# Minibinder replacements against the DNA repair protein RecO

The target is the DNA repair protein RecO from the Patescibacteria group.

Target sequence: MTNTYKTEAIVIKRRNWKEADKILTVFTKEYGKINVVAKGVRKLSSRRAPVVELFNHTELMLHQASFLDIVTEAAIHNSFETIKKDLVRISRAYEACELVEYLTGEDQENEDVFYLLLSYLEQINTHEPASTAQFKRQILSALGYLSEKDSIEQEIDAFIESIAERRLTAPRIYE

Starting binder: MTAKELYKMAIELEKKFGNKETVKHLLGFVKMVKNNGDDDFELDEDMLKQFKELYDKVKKEKK

This is the structural model for those sequences.
């Protein structure tokens, strides 16, 4: 009997784990924000390492486990290579991923947030004008912190920090 | 440039120019690279050039 499942995901954060592994924080289409283990991806010979790079839109096959679910297979939908070659674009992507990580709860499905983040990363990658302020408002609205007619009485970053109870630290080289 | 060289440069920038807004954002970038465990990843040649140009601008702004 298998305890495996598939989901589309965006890799929003990574950290080293053990000798050769990483823990990925991913925002999934169906299961919200989850943490998963990608084994062996720090080895030079790893064929999986390119697939689970930060920001990638991937399809993951996951095995349910007692600690964290384990990536068993992964395929790239979009690697966002233009983002990864430019300081301004990668700064925007880091900021977007930080916002989603800080503002979302674990295991809380939100397909609107998934597509907002995906669309924003696609915009950054294609040189299209992308309003960071608009993205922030859209994320807040999708999470129920704003309605269409609300205006934020304080600066939007200060508002986000008060909700998340954390400081925003992502780079804003584009400013 | 390796991740180690990037981290060393960021420490020196913080000590010398840490009150400048540009340096604050460069440090944020380096922090994100470190926090995401990309220290065995080399910077792309284009990114390295952009980083060096920004580093040079920060040093000139003090004057």
């Amino acid at each position: 009997m298998t305890n495996t499942y598939k989901t589309e995901a965006i890799v929003i954060k990574r950290r080293n784990w053990k000798e050769a592994d990483k823990i990925l924080t991913v925002f999934t289409k169906e299961y919200g924000k989850i943490n998963v283990v990608a084994k062996g991806v720090r080895k030079l010979s790893s064929r999986r390492a390119p697939v689970v790079e930060l920001f990638n839109h991937t399809e993951l096959m996951l095995h349910q486990a007692s600690f964290l679910d384990i990536v068993t297979e992964a395929a790239i939908h979009n690697s966002f290579e233009t983002i990864k070659k430019d300081l301004v674009r990668i700064s925007r992507a880091y900021e977007a991923c930080e916002l989603v990580e800080y503002l979302t709860g674990e295991d809380q499905e939100n397909e609107d947030v998934f597509y907002l983040l995906l669309s924003y990363l696609e915009q950054i990658n294609t040189h299209e004008p992308a309003s960071t302020a608009q993205f922030k408002r859209q994320i807040l609205s999708a999470l129920g912190y704003l309605s269409e007619k609300d205006s934020i009485e304080q600066e939007i970053d200060a508002f986000i920090e008060s909700i998340a109870e954390r400081r925003l630290t992502a780079p804003r080289i584009y400013e | 440039m390796t991740a180690k060289e990037l981290y060393k440069m960021a420490i020196e920038l913080e000590k010398k120019f840490g009150n400048k807004e540009t340096v604050k954002h460069l440090l944020g970038f380096v922090k994100m690279v470190k926090n995401n465990g990309d220290d065995d990843f080399e910077l792309d040649e284009d990114m390295l050039k952009q980083f060096k140009e920004l580093y040079d601008k920060v040093k000139k702004e003090k004057k």

Nothing here has been measured: every structure and every effect on binding comes from computational prediction.

## F29W, V33A and D46E

Problem: What do F29W and V33A in the binder's second helix, with D46E in its third, do to the starting design, which serves as the baseline?

Solution: Predicted affinity decreases, so the baseline stays. Binder Phe29 normally nestles among the target's Leu87, Ile90, Tyr94 and Pro171, while Val33 and Asp46 only graze the surface. The mutant cannot be placed reliably. Tryptophan may be too bulky for that hydrophobic site, but its effect is not isolated.

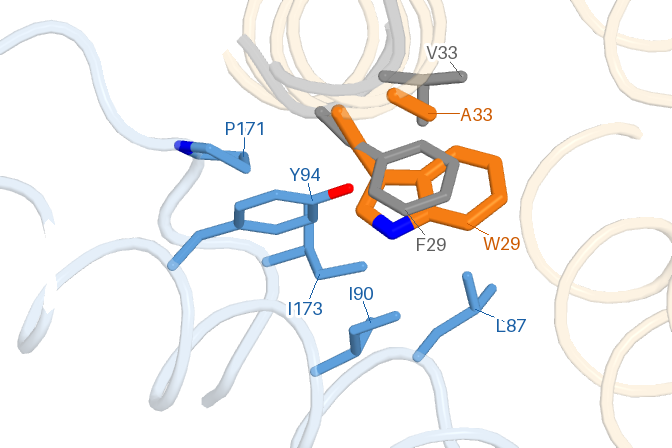
F29W and V33A near target Leu87, Ile90, Tyr94 and Pro171, with old side chains gray, new ones orange and target residues blue. In every panel, a dashed line is a polar contact in that particular model; the text goes by what most predictions agree on, which may be fewer bonds.

## D40R and F51Y

Problem: How does the binder fare with D40R in a loop and F51Y in helix 3?

Solution: The pair is predicted to be harmful and is dropped. Binder Asp40 has no lasting contact, and Phe51 rests on target Leu87. Tyrosine may bring an unwelcome hydroxyl to that greasy spot, although no dependable pose emerges to show it.

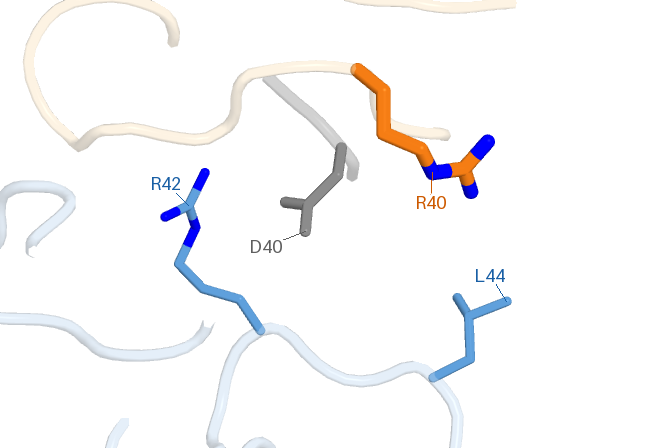
D40R near target Arg42 and Leu44.

## H25S, M32R and N36E

Problem: What follows from H25S, M32R and N36E, all in helix 2?

Solution: Predicted affinity decreases sharply, and none is kept. In the baseline, His25 hydrogen-bonds to the backbone of target Arg172, Met32 lies against target Tyr94, Glu98 and Ala170, and Asn36 bonds to the backbone of target Arg14. Disturbing these anchors together plausibly explains why the mutant finds no clear binding position.

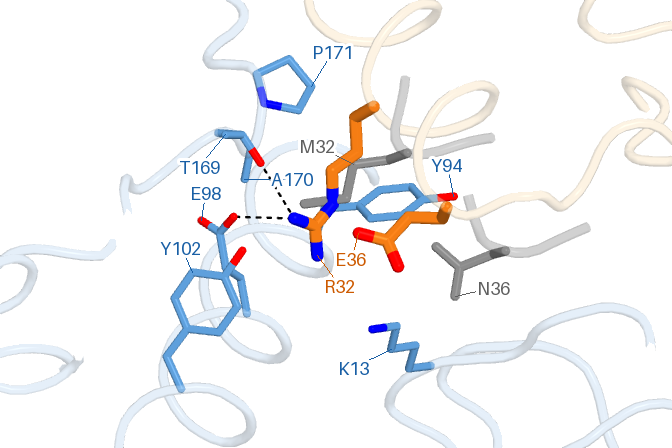
M32R and N36E near target Lys13, Tyr94, Glu98 and Ala170.

## G28N and N35E

Problem: What is the effect of G28N and N35E in helix 2?

Solution: They are predicted to stabilize the complex greatly, and this mutant becomes the baseline. Binder Gly28 hardly reaches target Thr169 and Pro171; Asn28 packs against both and hydrogen-bonds to the Thr169 backbone, apparently filling a gap. Binder Glu35 only brushes target Arg14 and Arg15, as asparagine did, though its charge suits them. Binder Asp40 also gains a salt bridge to target Arg42. Neither replacement can take sole credit.

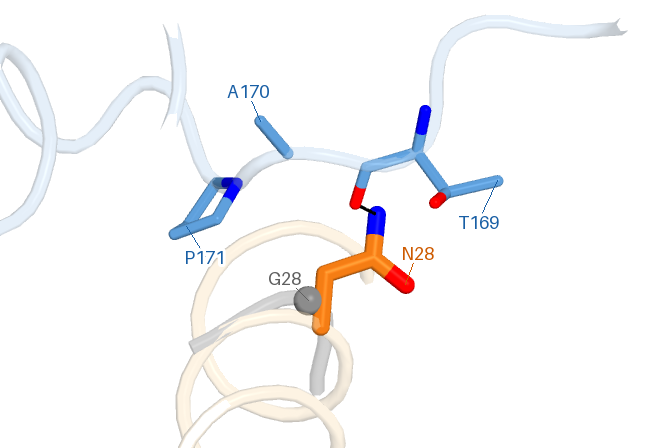
G28N beside target Thr169, Ala170 and Pro171.

## N36S and M47L

Problem: How do N36S in helix 2 and M47L in helix 3 compare with the baseline?

Solution: Together they are predicted to be very harmful and are discarded. Binder Ser36 keeps the backbone bond to target Lys22 but loses asparagine's contacts with target Arg14 and Leu54. Binder Leu47 packs on target Asp86, Leu87 and Ile90, without methionine's backbone bond to Lys85. The binder shifts, and its Phe29 leaves target Ile90 and Tyr94, which may be the real cost.

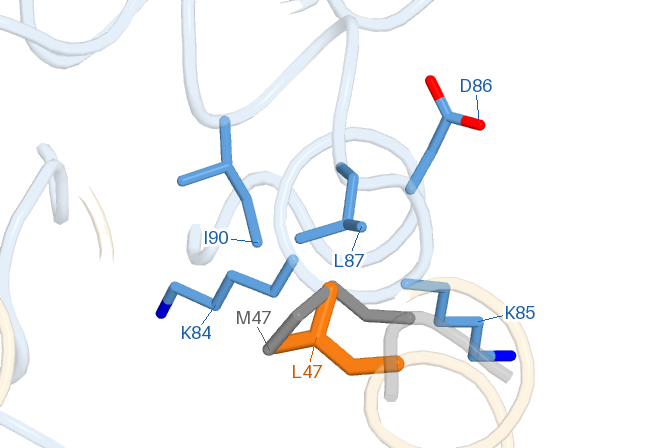
M47L beside target Lys85, Asp86, Leu87 and Ile90.

## L26I and N36I

Problem: What happens when L26I and N36I put isoleucines into helix 2?

Solution: Predicted affinity decreases steeply, leaving the baseline in place. Binder Ile26 loses leucine's contact with target Ile173. Binder Ile36, which has no polar side chain, settles against target Phe55, Lys84 and Ile90 in a shifted pose. The binder's His25 and Asn28 lose their bonds to the target backbone, and the new packing seems not to compensate.

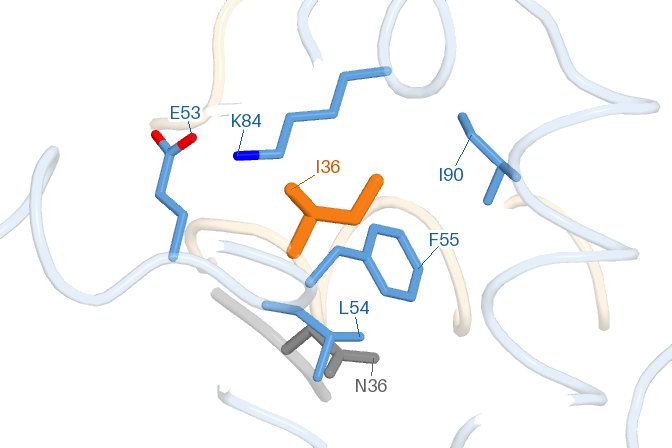
N36I near target Leu54, Phe55, Lys84 and Ile90, with the old binder laid onto the new pose.

## L26V, F29D and L54A

Problem: What comes of L26V and F29D in helix 2 with L54A in helix 3?

Solution: The mutant is predicted to destabilize the complex severely and is set aside. It has no trustworthy pose. Both leucines, which lie near target Ile173, give way to smaller residues, and a carboxylate takes the place of the Phe29 ring. Burying charge among hydrophobic target residues is a likely cause.

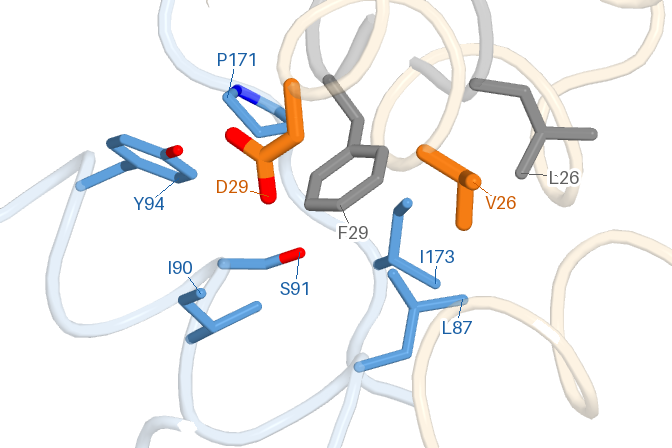
F29D and L26V near target Leu87, Ile90, Tyr94 and Ile173, with the mutant laid onto the earlier design's pose.

## K31R, G37D and D38G

Problem: How does the binder respond to K31R and G37D in helix 2 and D38G in the following loop?

Solution: Predicted affinity increases, and all three enter the baseline. Binder Asp37 takes over from Asp38 the salt bridge to target Arg14, while Gly38 merely skims target Asn16. Position 31 makes no steady contact as lysine or arginine. The acid may be better placed at 37, but several other contacts disappear, so the gain is not fully explained.

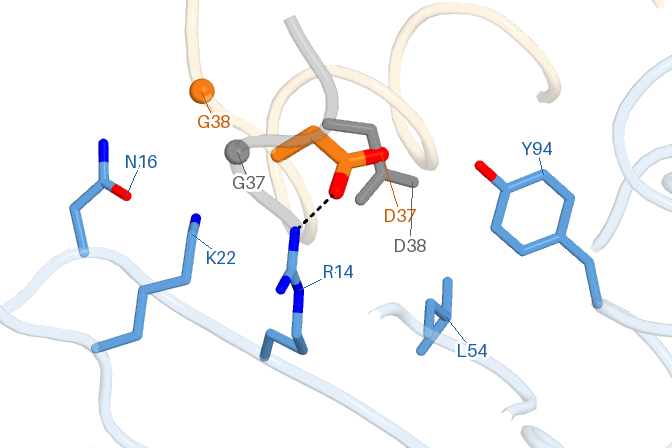
G37D and D38G near target Arg14, Asn16, Lys22 and Tyr94.

## V33A and L54E

Problem: What do V33A in helix 2 and L54E in helix 3 do?

Solution: They are predicted to be harmful and are not retained. Binder Ala33 grazes target Tyr94 as valine did, and Glu54 grazes target Leu87 but no longer Ile173. Binder Asp37 and Asp40 gain salt bridges to target Lys22, while Asn36 loses its bond to it. These contacts do not clearly account for the decline.

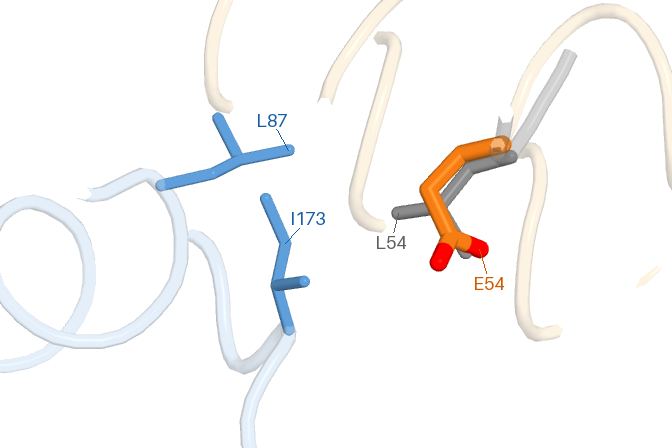
L54E near target Leu87 and Ile173.

## E35D, D44N and F51A

Problem: What results from E35D in helix 2, D44N in the loop and F51A in helix 3?

Solution: Predicted affinity decreases substantially, so the baseline holds. Binder Asp35 no longer reaches target Lys13, Asn44 gains a bond to the backbone of target Lys84, and Ala51 brushes target Leu87 as phenylalanine did. Such modest changes explain little; losing the ring might weaken the binder's own core.

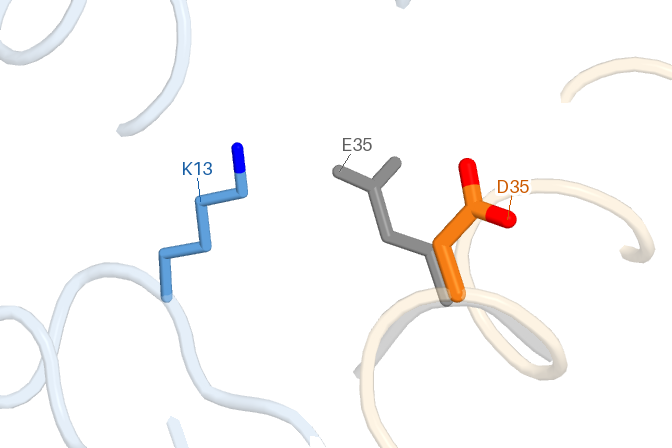
E35D near target Lys13.

## V30S and L43V

Problem: Do V30S in helix 2 and L43V in the loop matter?

Solution: They are predicted to be harmless but bring no gain and are not kept. Neither position holds a steady target contact before or after, which probably explains the tolerance. Binder Asp44 picks up a salt bridge to target Lys85 without evident benefit.

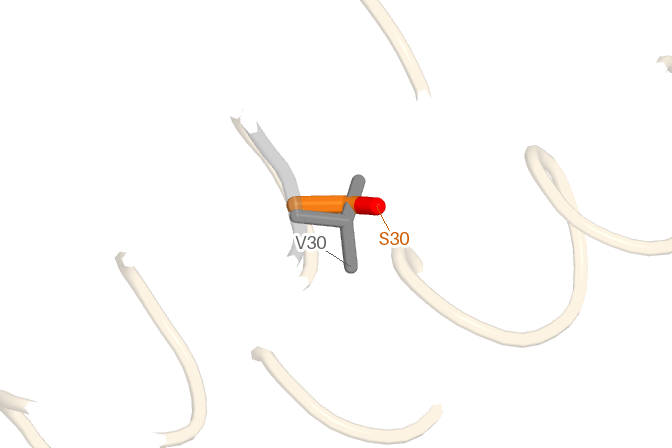
V30S, with no target residue close enough to draw.

## E35R and M47T

Problem: How do E35R in helix 2 and M47T in helix 3 perform?

Solution: Predicted affinity is essentially unchanged, as is the baseline. Binder Arg35 stays peripheral despite the reversed charge. Binder Thr47 still packs on target Leu87 and Ile90 and adds hydrogen bonds to the backbone of Lys84, Lys85 and Asp86, while binder Gln50 loses its bond to Lys85. Gains and losses may cancel.

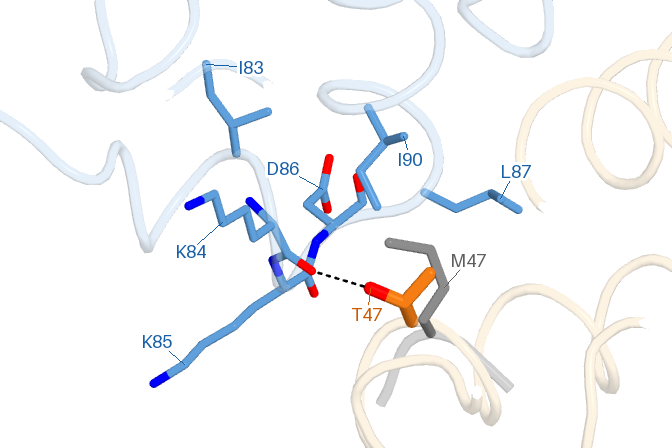
M47T beside target Lys84, Lys85, Asp86, Leu87 and Ile90.

## M32A and M47L

Problem: What happens when M32A and M47L replace methionines in helices 2 and 3?

Solution: The pair is predicted to be helpful and joins the baseline. Binder Ala32 keeps contact with target Tyr94 but gives up Ala170. Binder Leu47 preserves methionine's packing on target Lys85, Asp86, Leu87 and Ile90 and adds Lys84, while binder Asp46 settles against Lys85. Leucine may fit snugly here, but its earlier showing with N36S suggests that context matters.

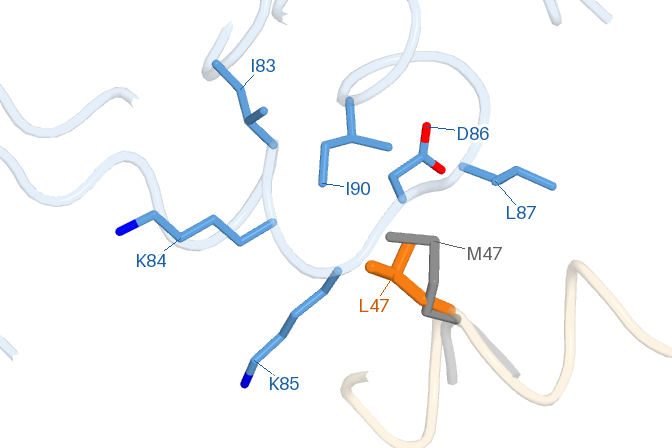
M47L beside target Lys84, Lys85, Asp86, Leu87 and Ile90.

## N28Q and Q50V

Problem: What is the effect of N28Q in helix 2 with Q50V in helix 3?

Solution: They are predicted to destabilize the complex strongly and are rejected. The longer Gln28 keeps contact with target Pro171 but loses Thr169. Binder Val50 still touches target Leu87, yet its side chain cannot make glutamine's hydrogen bonds to the Lys85 and Leu87 backbone. Either loss could be responsible.

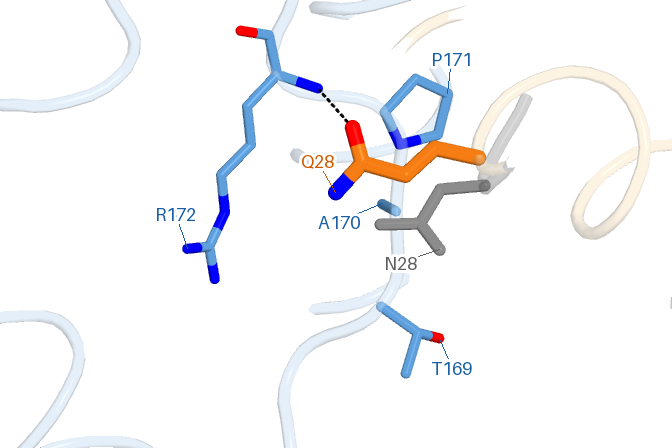
N28Q beside target Thr169, Pro171 and Arg172.

## D46Y and L54A

Problem: How does the binder fare with D46Y and L54A in helix 3?

Solution: Predicted affinity decreases, and neither is adopted. Binder Tyr46 leans on target Lys85 as aspartate did, but without a complementary charge, and Ala54 falls out of contact. The pose moves: binder His25 trades target Arg172 for Val88 and Ser91, and Phe29 leaves target Tyr94, apparently a poor exchange.

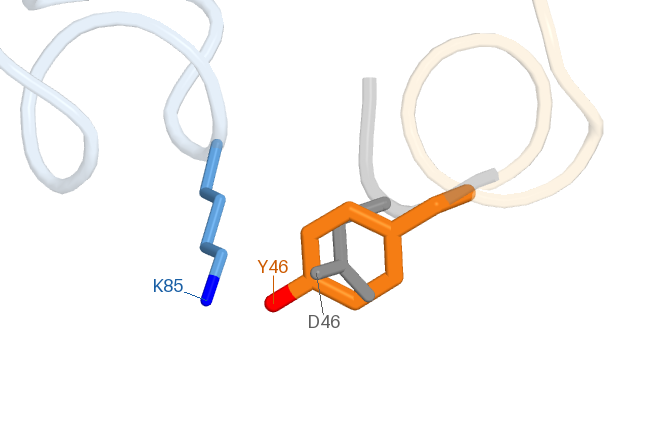
D46Y beside target Lys85.

## N36V, D46W and F51V

Problem: What follows from N36V in helix 2 with D46W and F51V in helix 3?

Solution: The combination is predicted to be harmful, and the baseline stands. The binder repositions, with Val36 against target Tyr94, Trp46 against target Phe55, Lys84 and Ile90, and Val51 out of contact. The bonds from Asn36 to target Arg14 and Lys22, and from His25 to target Arg172, vanish and probably outweigh the new packing.

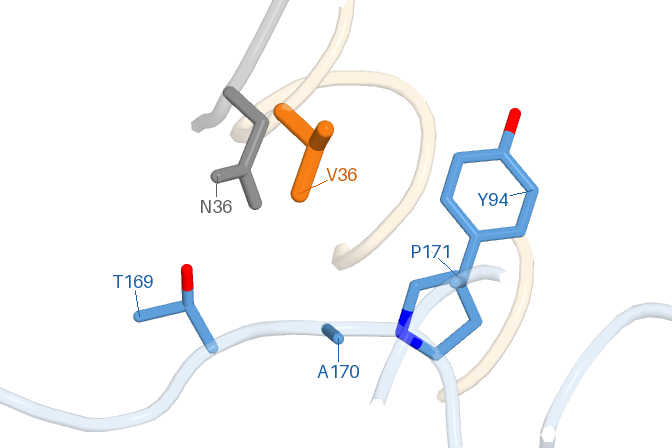
N36V near target Tyr94 and Pro171, with the old binder laid onto the new pose.

## L26M and N36F

Problem: What do L26M and N36F in helix 2 achieve?

Solution: Predicted affinity decreases, so both are left behind. Binder Met26 packs more fully on target Ile173. Binder Phe36 spreads over target Lys13, Tyr94, Glu98, Glu101 and Tyr102 and bonds to Arg14 through its backbone, but loses Lys22 and Leu54. Covering charged groups with a nonpolar ring may cost more than it returns.

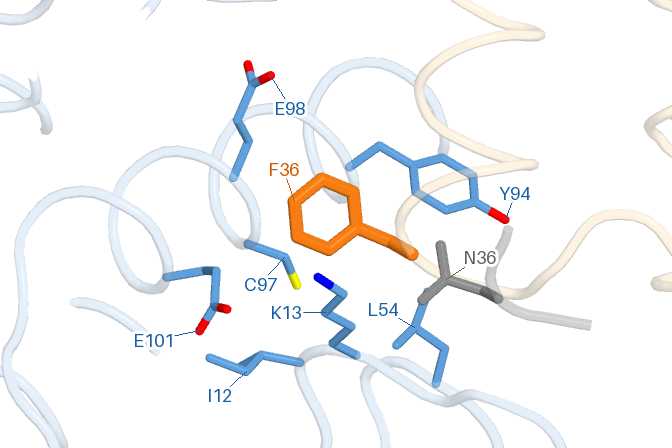
N36F near target Lys13, Tyr94, Glu98 and Glu101.

## N28F and N36D

Problem: How do N28F and N36D in helix 2 affect the complex?

Solution: They are predicted to destabilize it greatly and are not carried forward. Binder Phe28 abandons target Thr169 and Pro171. Binder Asp36 touches target Arg14 but lacks the amide that can donate a hydrogen bond to its backbone. In the shifted pose, binder His25 also releases target Arg172. Ring size and the lost donor are both plausible causes.

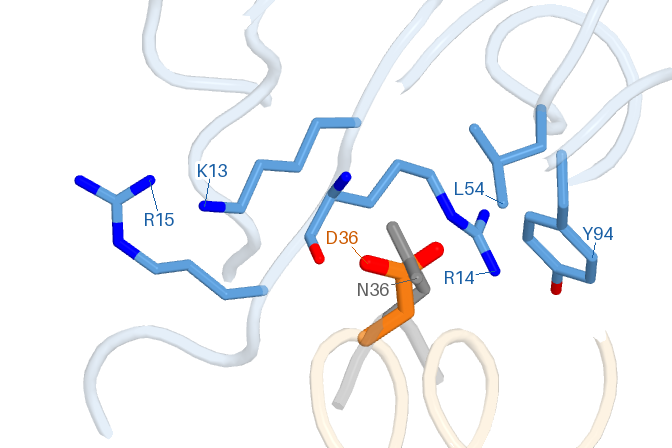
N36D near target Lys13, Arg14, Arg15 and Leu54.

## N36S and L54R

Problem: What happens with N36S in helix 2 and L54R in helix 3?

Solution: The pair is predicted to be harmless, with no advantage, so the baseline remains. Binder Ser36 again keeps target Lys22 while losing Arg14 and Leu54. Binder Arg54 reaches farther than leucine, packing on target Ile173 and hydrogen-bonding to the backbone of Tyr174 and Glu175. This may offset the loss.

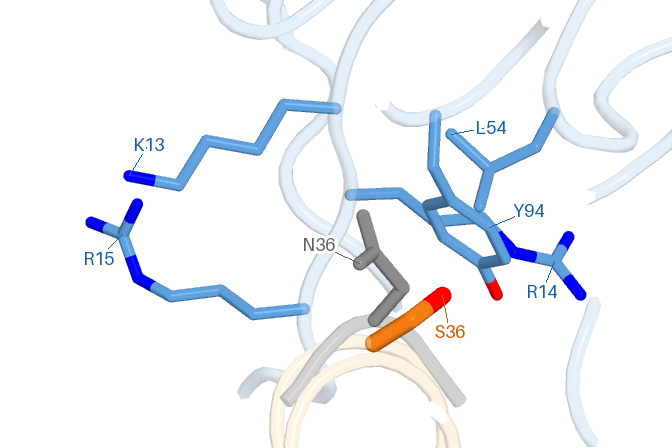
N36S near target Arg14, Arg15 and Leu54.

## The resulting design

The best design carries G28N, K31R, M32A, N35E, G37D, D38G and M47L. Its predicted affinity is far above the starting binder's, and its interface is modelled with confidence.

Final binder: MTAKELYKMAIELEKKFGNKETVKHLLNFVRAVKENDGDDFELDEDLLKQFKELYDKVKKEKK

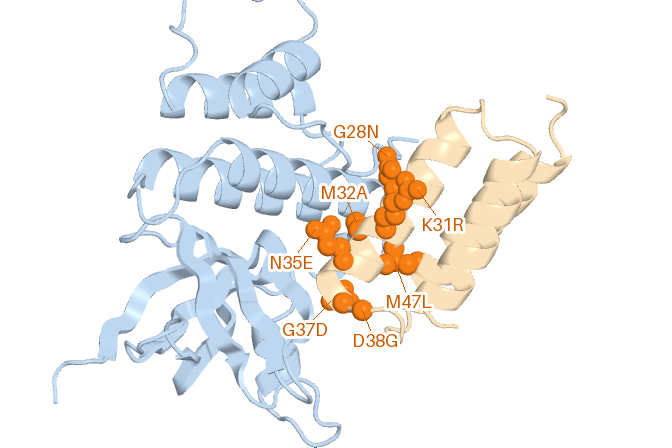
The whole final complex, with the target pale blue, the binder pale orange and side chains that differ from the start as orange spheres.

## What RecO wants from a binder

The predictions favor a hydrophobic center, with binder Phe29 against target Leu87, Ile90, Tyr94 and Pro171. Small Ala32 suffices beside target Tyr94, and Leu47 covers the target from Lys84 to Leu87, plus Ile90; methionine and threonine are also accommodated at 47.

Around this center, they favor polar side chains that bond to the target backbone: His25 to Arg172, Asn36 to Arg14, and Gln50 to Lys85 and Leu87. Compact Asn28 fits against target Thr169 and Pro171. Acids suit the target's basic strand, where binder Asp37 pairs with Arg14 and Glu35 with Lys13, although position 35 appears less demanding.

Since replacements always came in groups, the cautions are inferences. The predictions argue against tryptophan or aspartate at binder position 29, larger residues at 28, hydrophobic or acidic residues at 36, and replacing Phe51. Extra contacts are no guarantee of higher predicted affinity, especially when they shift the binder away from its existing anchors.